User: The target is UPF0473 protein LMHCC_1068 from Listeria monocytogenes serotype 4a. What site does this 63-residue minibinder address?

Target: MAEEHNHNHEEENIIWITNEEGKEEAYEILFDFDSKDFDKSYVLYFPAGKGEDEEIEILASSYIQDEEGKQGQLKPVETDEEWDMIEEILATFLADEDEE

Starting binder: SSLSYALKMQLLYELVRRARSPRNRRRFIRILRRKQGDFEREVRTPSARRLFERIRAILEADQ

Computed backbone of the complex, before any changes:
Amino acid sequence: MAEEHNHNHEEENIIWITNEEGKEEAYEILFDFDSKDFDKSYVLYFPAGKGEDEEIEILASSYIQDEEGKQGQLKPVETDEEWDMIEEILATFLADEDEE
Amino acid sequence: SSLSYALKMQLLYELVRRARSPRNRRRFIRILRRKQGDFEREVRTPSARRLFERIRAILEADQ
Repeated sequence: MAEEHNHNHEEENIIWITNEEGKEEAYEILFDFDSKDFDKSYVLYFPAGKGEDEEIEILASSYIQDEEGKQGQLKPVETDEEWDMIEEILATFLADEDEE
Repeated sequence: SSLSYALKMQLLYELVRRARSPRNRRRFIRILRRKQGDFEREVRTPSARRLFERIRAILEADQ
């Protein structure tokens, strides 16, 4: 469940996500994008506050933009085709960031 | 760049491991191989060394 009541959302692209036990955990957004093929938006994120030496797994969720174009409720990515697309876009992002 | 180099390399490694199509896997391997040289210069911690070793292993197995 995504919440828009956070008043410091512009400082570090931090979002708070409620886990399965009902506790909020902080995550940093890597980036998001829209897909016309699936008519959804997607956000990639990872746990905030971890050190650079720690193993970090990137997470992805889908959402539908609300009427103001903002992130709606986050939902799981469910299909292999969606995961293939997400992985391709992430790989391009990682390749292009260091191209200079 | 806001992403640490170790995180970028970890994500590329995971992409190779999880790729479902041969085409995507070949693309991810090419990217990972290109960046491995720079990562070798940045390995400074035991966790980064373990990651570097895993990257070398997966790249060698693909040959």

Reply: The site combines acidic helical surface, an acidic loop and a hydrophobic patch including target L30, F46, I56, I58 and L94. None of these binders has been made or assayed; structures and outcomes alike are predictions. Each variant is compared with the template, the best design so far.

User: Binder S4 has no steady contact, while L11, in the first helix, touches target I58 and L94. How do S4N and L11V affect recognition?

Reply: Predicted recognition is essentially the same, so the template stays. N4 finds no partner, and V11 touches target L30, I58 and L94, suggesting that the patch tolerates a smaller hydrophobic residue.

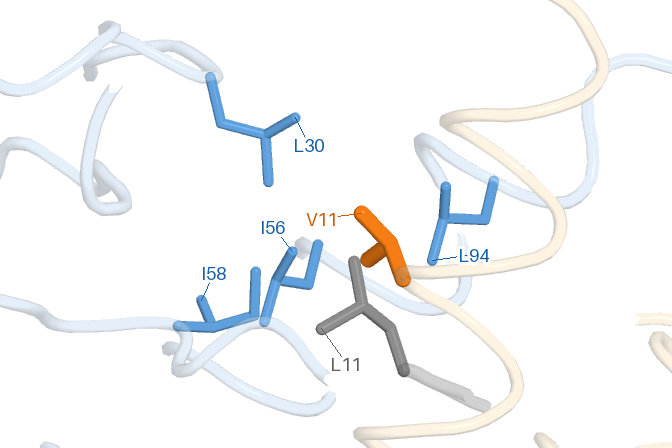
L11V beside target L30, I56, I58 and L94, with the old side chain gray, the new orange and target residues blue. The close-ups each come from a single predicted structure, whose polar contacts are dashed; the text goes by what most predictions agree on, which may be fewer bonds.

User: Do L11I and F28Y improve binding, or are they a liability? Binder F28, in the second helix, rests against target E87, E88 and A91.

Reply: They improve predicted binding and enter the template. I11 keeps leucine's partners and adds target L90, while Y28 retains only A91. Binder R20 gains a salt bridge to target D84. Fuller hydrophobic packing may help, but neither change is isolated.

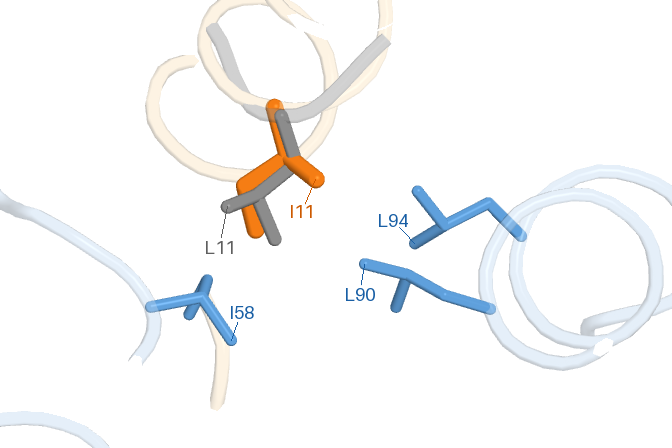
L11I with target I58, L90 and L94.

User: Is the binder improved by Q10K and R27L? Q10 touches target E55 and I56, and R27 hydrogen-bonds to target T92.

Reply: Apparently not; predicted binding holds level, and the template stays. In a shifted pose, K10 bonds to the backbone of target G51, E52 and E54, and L27 meets target A91. These contacts may offset those lost.

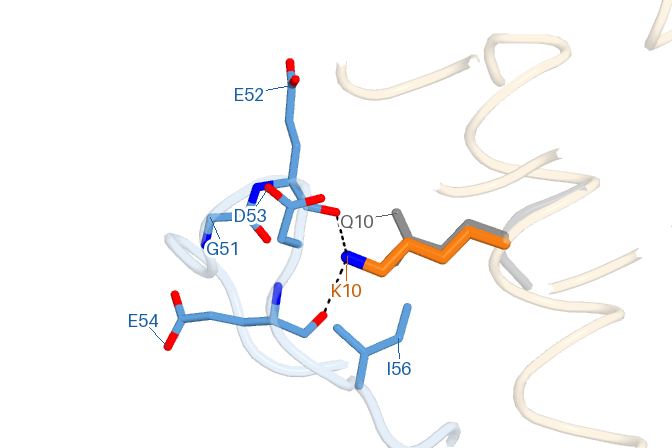
Q10K near target G51 through E54 and I56, with the old binder overlaid on the new pose.

User: Binder T45, in a loop, lies against target D53. What does T45E do to recognition?

Reply: Predicted recognition suffers greatly, and the change is dropped. No reliable bound arrangement emerges. A negative charge beside the target's acidic loop plausibly causes repulsion.

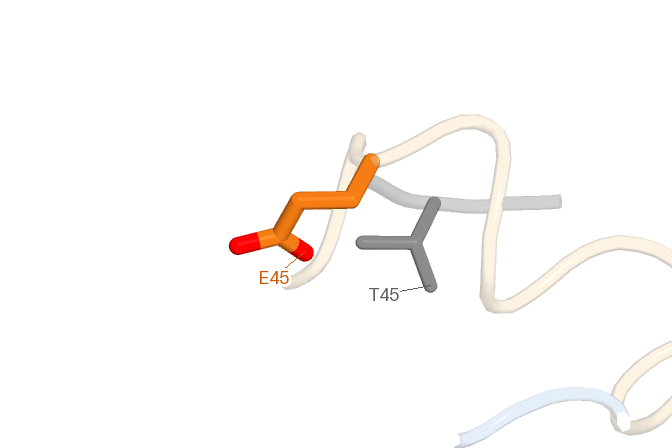
T45E, with the old binder overlaid on the new pose.

User: Is K8H a help or a liability? K8, in the binder's first helix, touches target L94 and forms salt bridges with E97 and E99.

Reply: It's a predicted liability, so lysine stays. H8 still touches target L94 and hydrogen-bonds to E97, but both bridges disappear, probably because histidine is shorter and mostly uncharged.

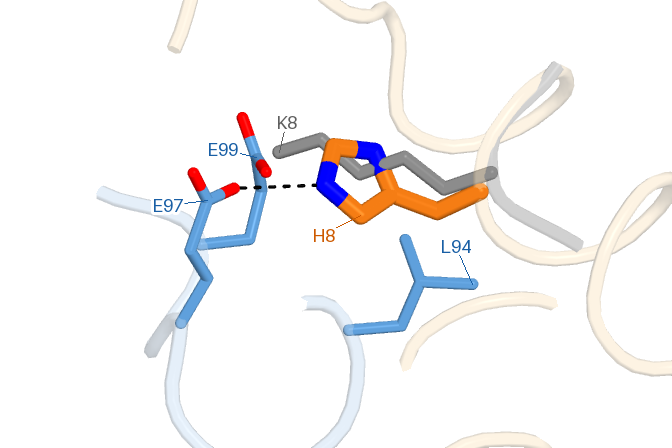
K8H with target L94, E97 and E99.

User: D38, in the binder's second helix, has no steady target contact. Is the binder improved by D38R?

Reply: It appears so in the predictions, and R38 joins the template. It has no steady partner either, so contacts don't explain the gain. A more positive overall charge may suit this acidic target.

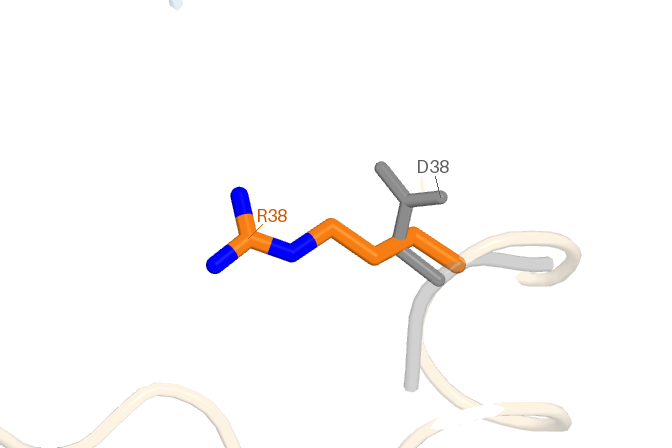
The binder's D38R change.

User: Binder S2 hydrogen-bonds to target E28, and I11 sits against target I58, L90 and L94. How do S2V and I11F affect recognition?

Reply: Modelled recognition looks much the same, so neither is kept. V2 loses the bond, while F11 meets target F46, I56 and I58. The ring seems to trade one part of the patch for another.

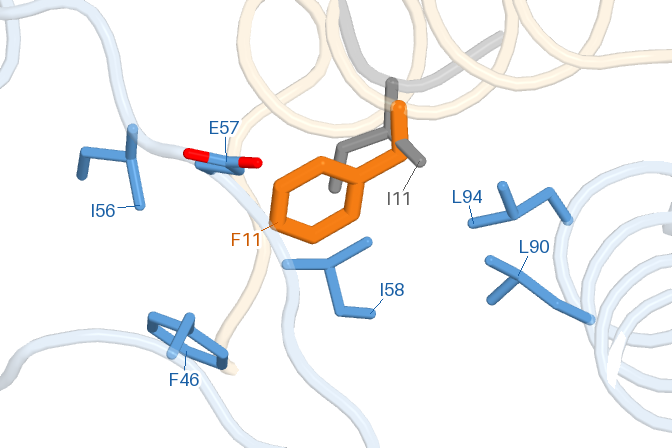
I11F with target F46, I56, E57, I58, L90 and L94.

User: Binder R34, in the second helix, only grazes target E99 and E100. Does R34Y help binding or hurt it?

Reply: It hurts predicted binding badly, so arginine stays. Y34 makes no lasting contact, the pose shifts, and binder L3 leaves target L30 and F46. The lost charge may have attracted the target's acidic tail.

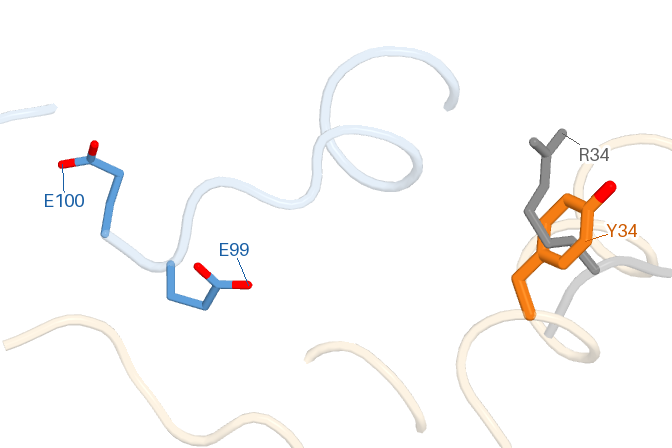
R34Y with target E99 and E100.

User: Is the binder improved by R18Y and R27T? R18 brushes target E87, and R27 hydrogen-bonds to target T92 and the E88 backbone.

Reply: It appears not; computed binding worsens, and the template stands. The pose moves, Y18 still only brushes target E87, and T27 has no partner. Lost reach and charge could both matter, but the changes can't be separated.

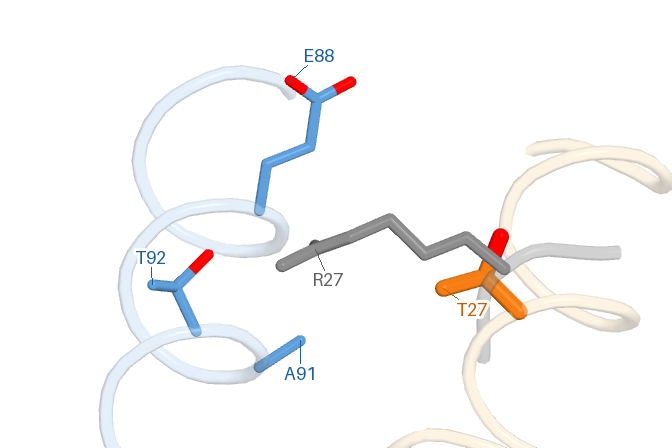
R27T with target E88, A91 and T92.

User: Binder L3 touches target L30 and F46, while Q10 touches target E55 and bonds to the I56 backbone. What do L3I and Q10R do to recognition?

Reply: Predicted recognition is essentially unchanged, and neither is adopted. I3 keeps only target L30. In a shifted pose, R10 bonds to the backbone of target E52 and E54. As with lysine, one set of backbone bonds seems to replace another.

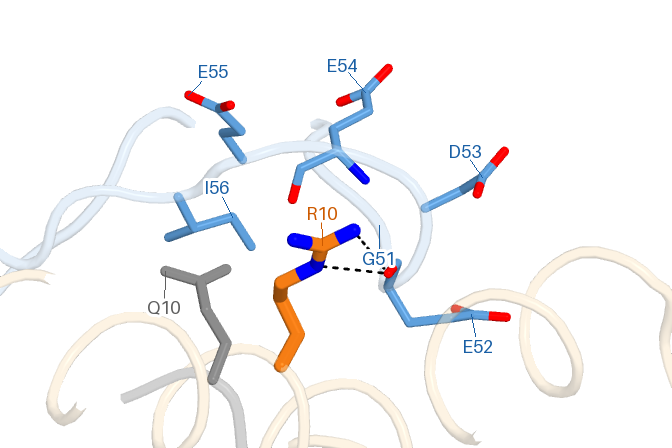
Q10R with target G51 through I56.

User: Binder R30, in the second helix, has no lasting target partner. Is R30Y a benefit or a liability?

Reply: It's a severe predicted liability and is discarded. No dependable pose is found. Contacts don't explain this; the arginine may support long-range attraction or the binder's own fold.

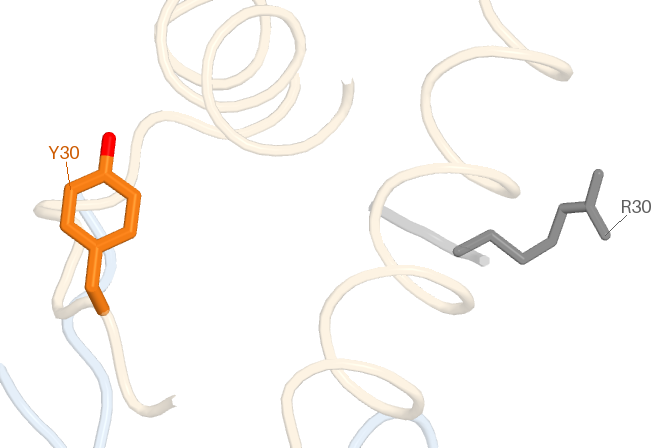
R30Y, with the old binder overlaid on the new pose.

User: Is the binder improved by R27I and K35Y? R27 bonds to target E88 and T92, while K35 touches target A95 and bonds to the L94 backbone.

Reply: Apparently not; modelled binding worsens sharply, and both are dropped. I27 has no partner, although Y35 reaches target A95, D98 and E99. Those contacts may not compensate for losing two positive charges.

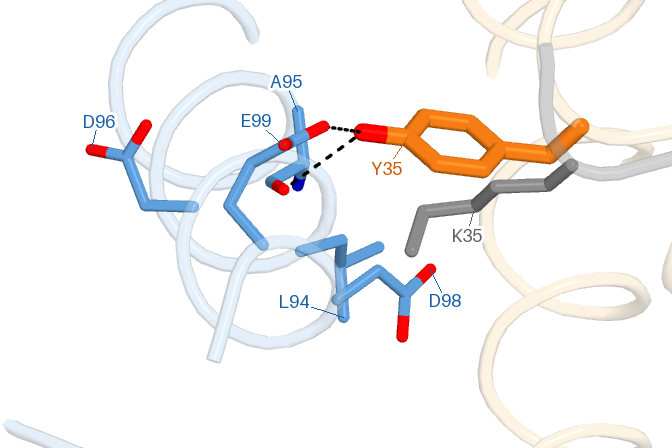
K35Y with target L94, A95, D96, D98 and E99.

User: Binder R20, in a loop, forms salt bridges with target D80 and D84. How does R20H affect recognition?

Reply: Predicted recognition suffers greatly, so R20 stays. H20 hydrogen-bonds to target D80, but both bridges vanish. This acidic pair probably needs a long, positive side chain.

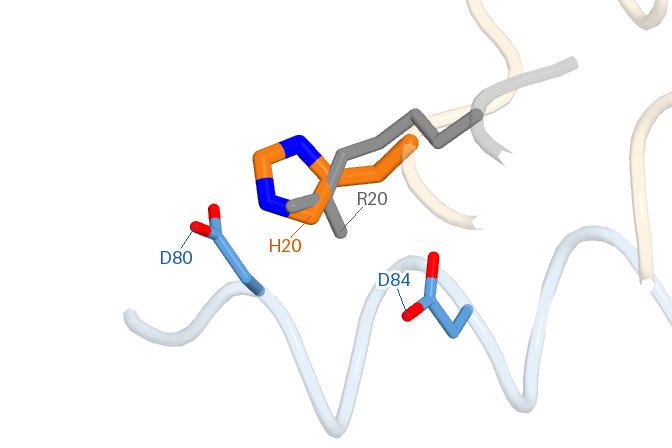
R20H with target D80 and D84.

User: Binder E14, in the first helix, lacks a steady contact, and N24, in the second, hydrogen-bonds to target E88. Do E14S and N24M improve binding, or are they a liability?

Reply: They improve predicted binding and join the template. The pose shifts, S14 bonds to the backbone of target I56, and M24 lies against target E87 and E88. Removing a negative charge and adding packing may both help, though neither can be credited alone.

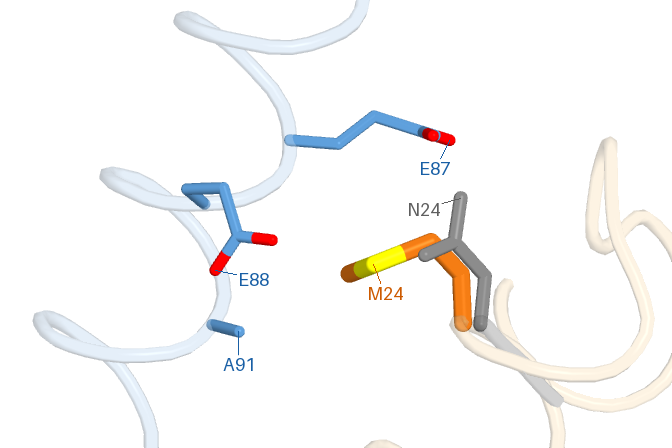
N24M with target E87, E88 and A91, with the old binder overlaid on the new pose.

User: Is the binder improved by Y5N and R27Y? Y5 skims target D98, while R27 now forms a salt bridge with target E88, touches A91 and bonds to T92.

Reply: It appears not; computed binding worsens, and the template stays. N5 still skims target D98, while Y27 keeps only A91. Losing arginine's polar contacts is a plausible cause, though that change isn't isolated.

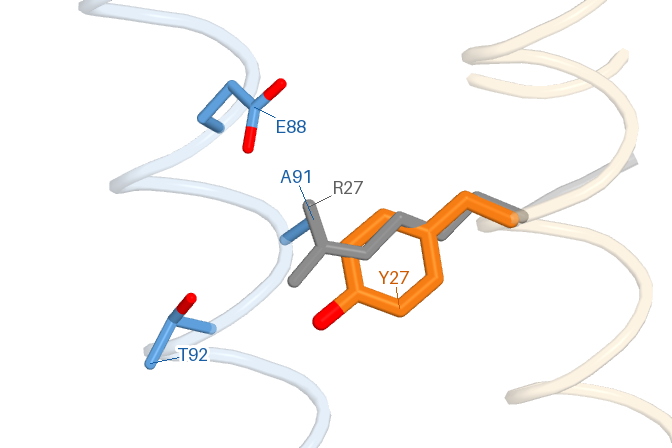
R27Y with target E88, A91 and T92.

User: Which design is best overall?

Reply: The one carrying L11I, E14S, N24M, F28Y and D38R, which is predicted to bind far better than the start, with a confidently modelled interface.

Final binder: SSLSYALKMQILYSLVRRARSPRMRRRYIRILRRKQGRFEREVRTPSARRLFERIRAILEADQ

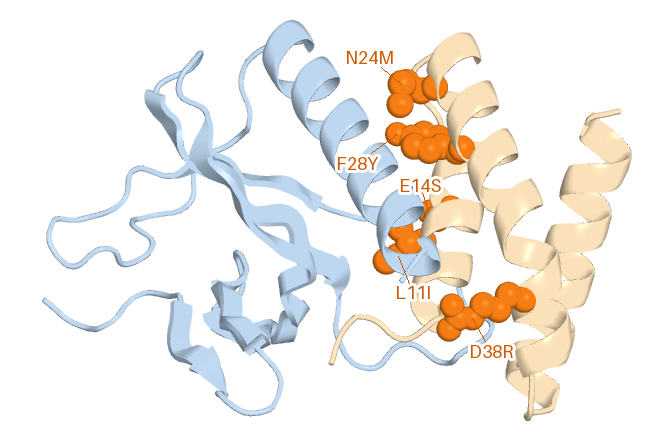
The final complex, with the target pale blue, the binder pale orange and the changed side chains as orange spheres.

User: What does this target want from a binder?

Reply: The predictions favor a hydrophobic centre surrounded by positive charge. Binder L3, L7, I11, L12 and L15 cover the hydrophobic patch, with position 11 tolerating several sizes, while M24, Y28 and I31 lie along the target's helix. Polar Q10 and S14 bond to the backbone of the target's loop.

Long, basic side chains meet the surrounding acids: binder K8 pairs with target E97, R20 with D80, D84 and E87, R27 with E88, and K35 with D98. Arginine is also favored at binder positions 30, 34 and 38, despite little direct contact.

The predictions argue against replacing K8 or R20 with histidine, replacing R30 or R34 with tyrosine, or putting an acid at binder position 45, beside the target's acidic loop.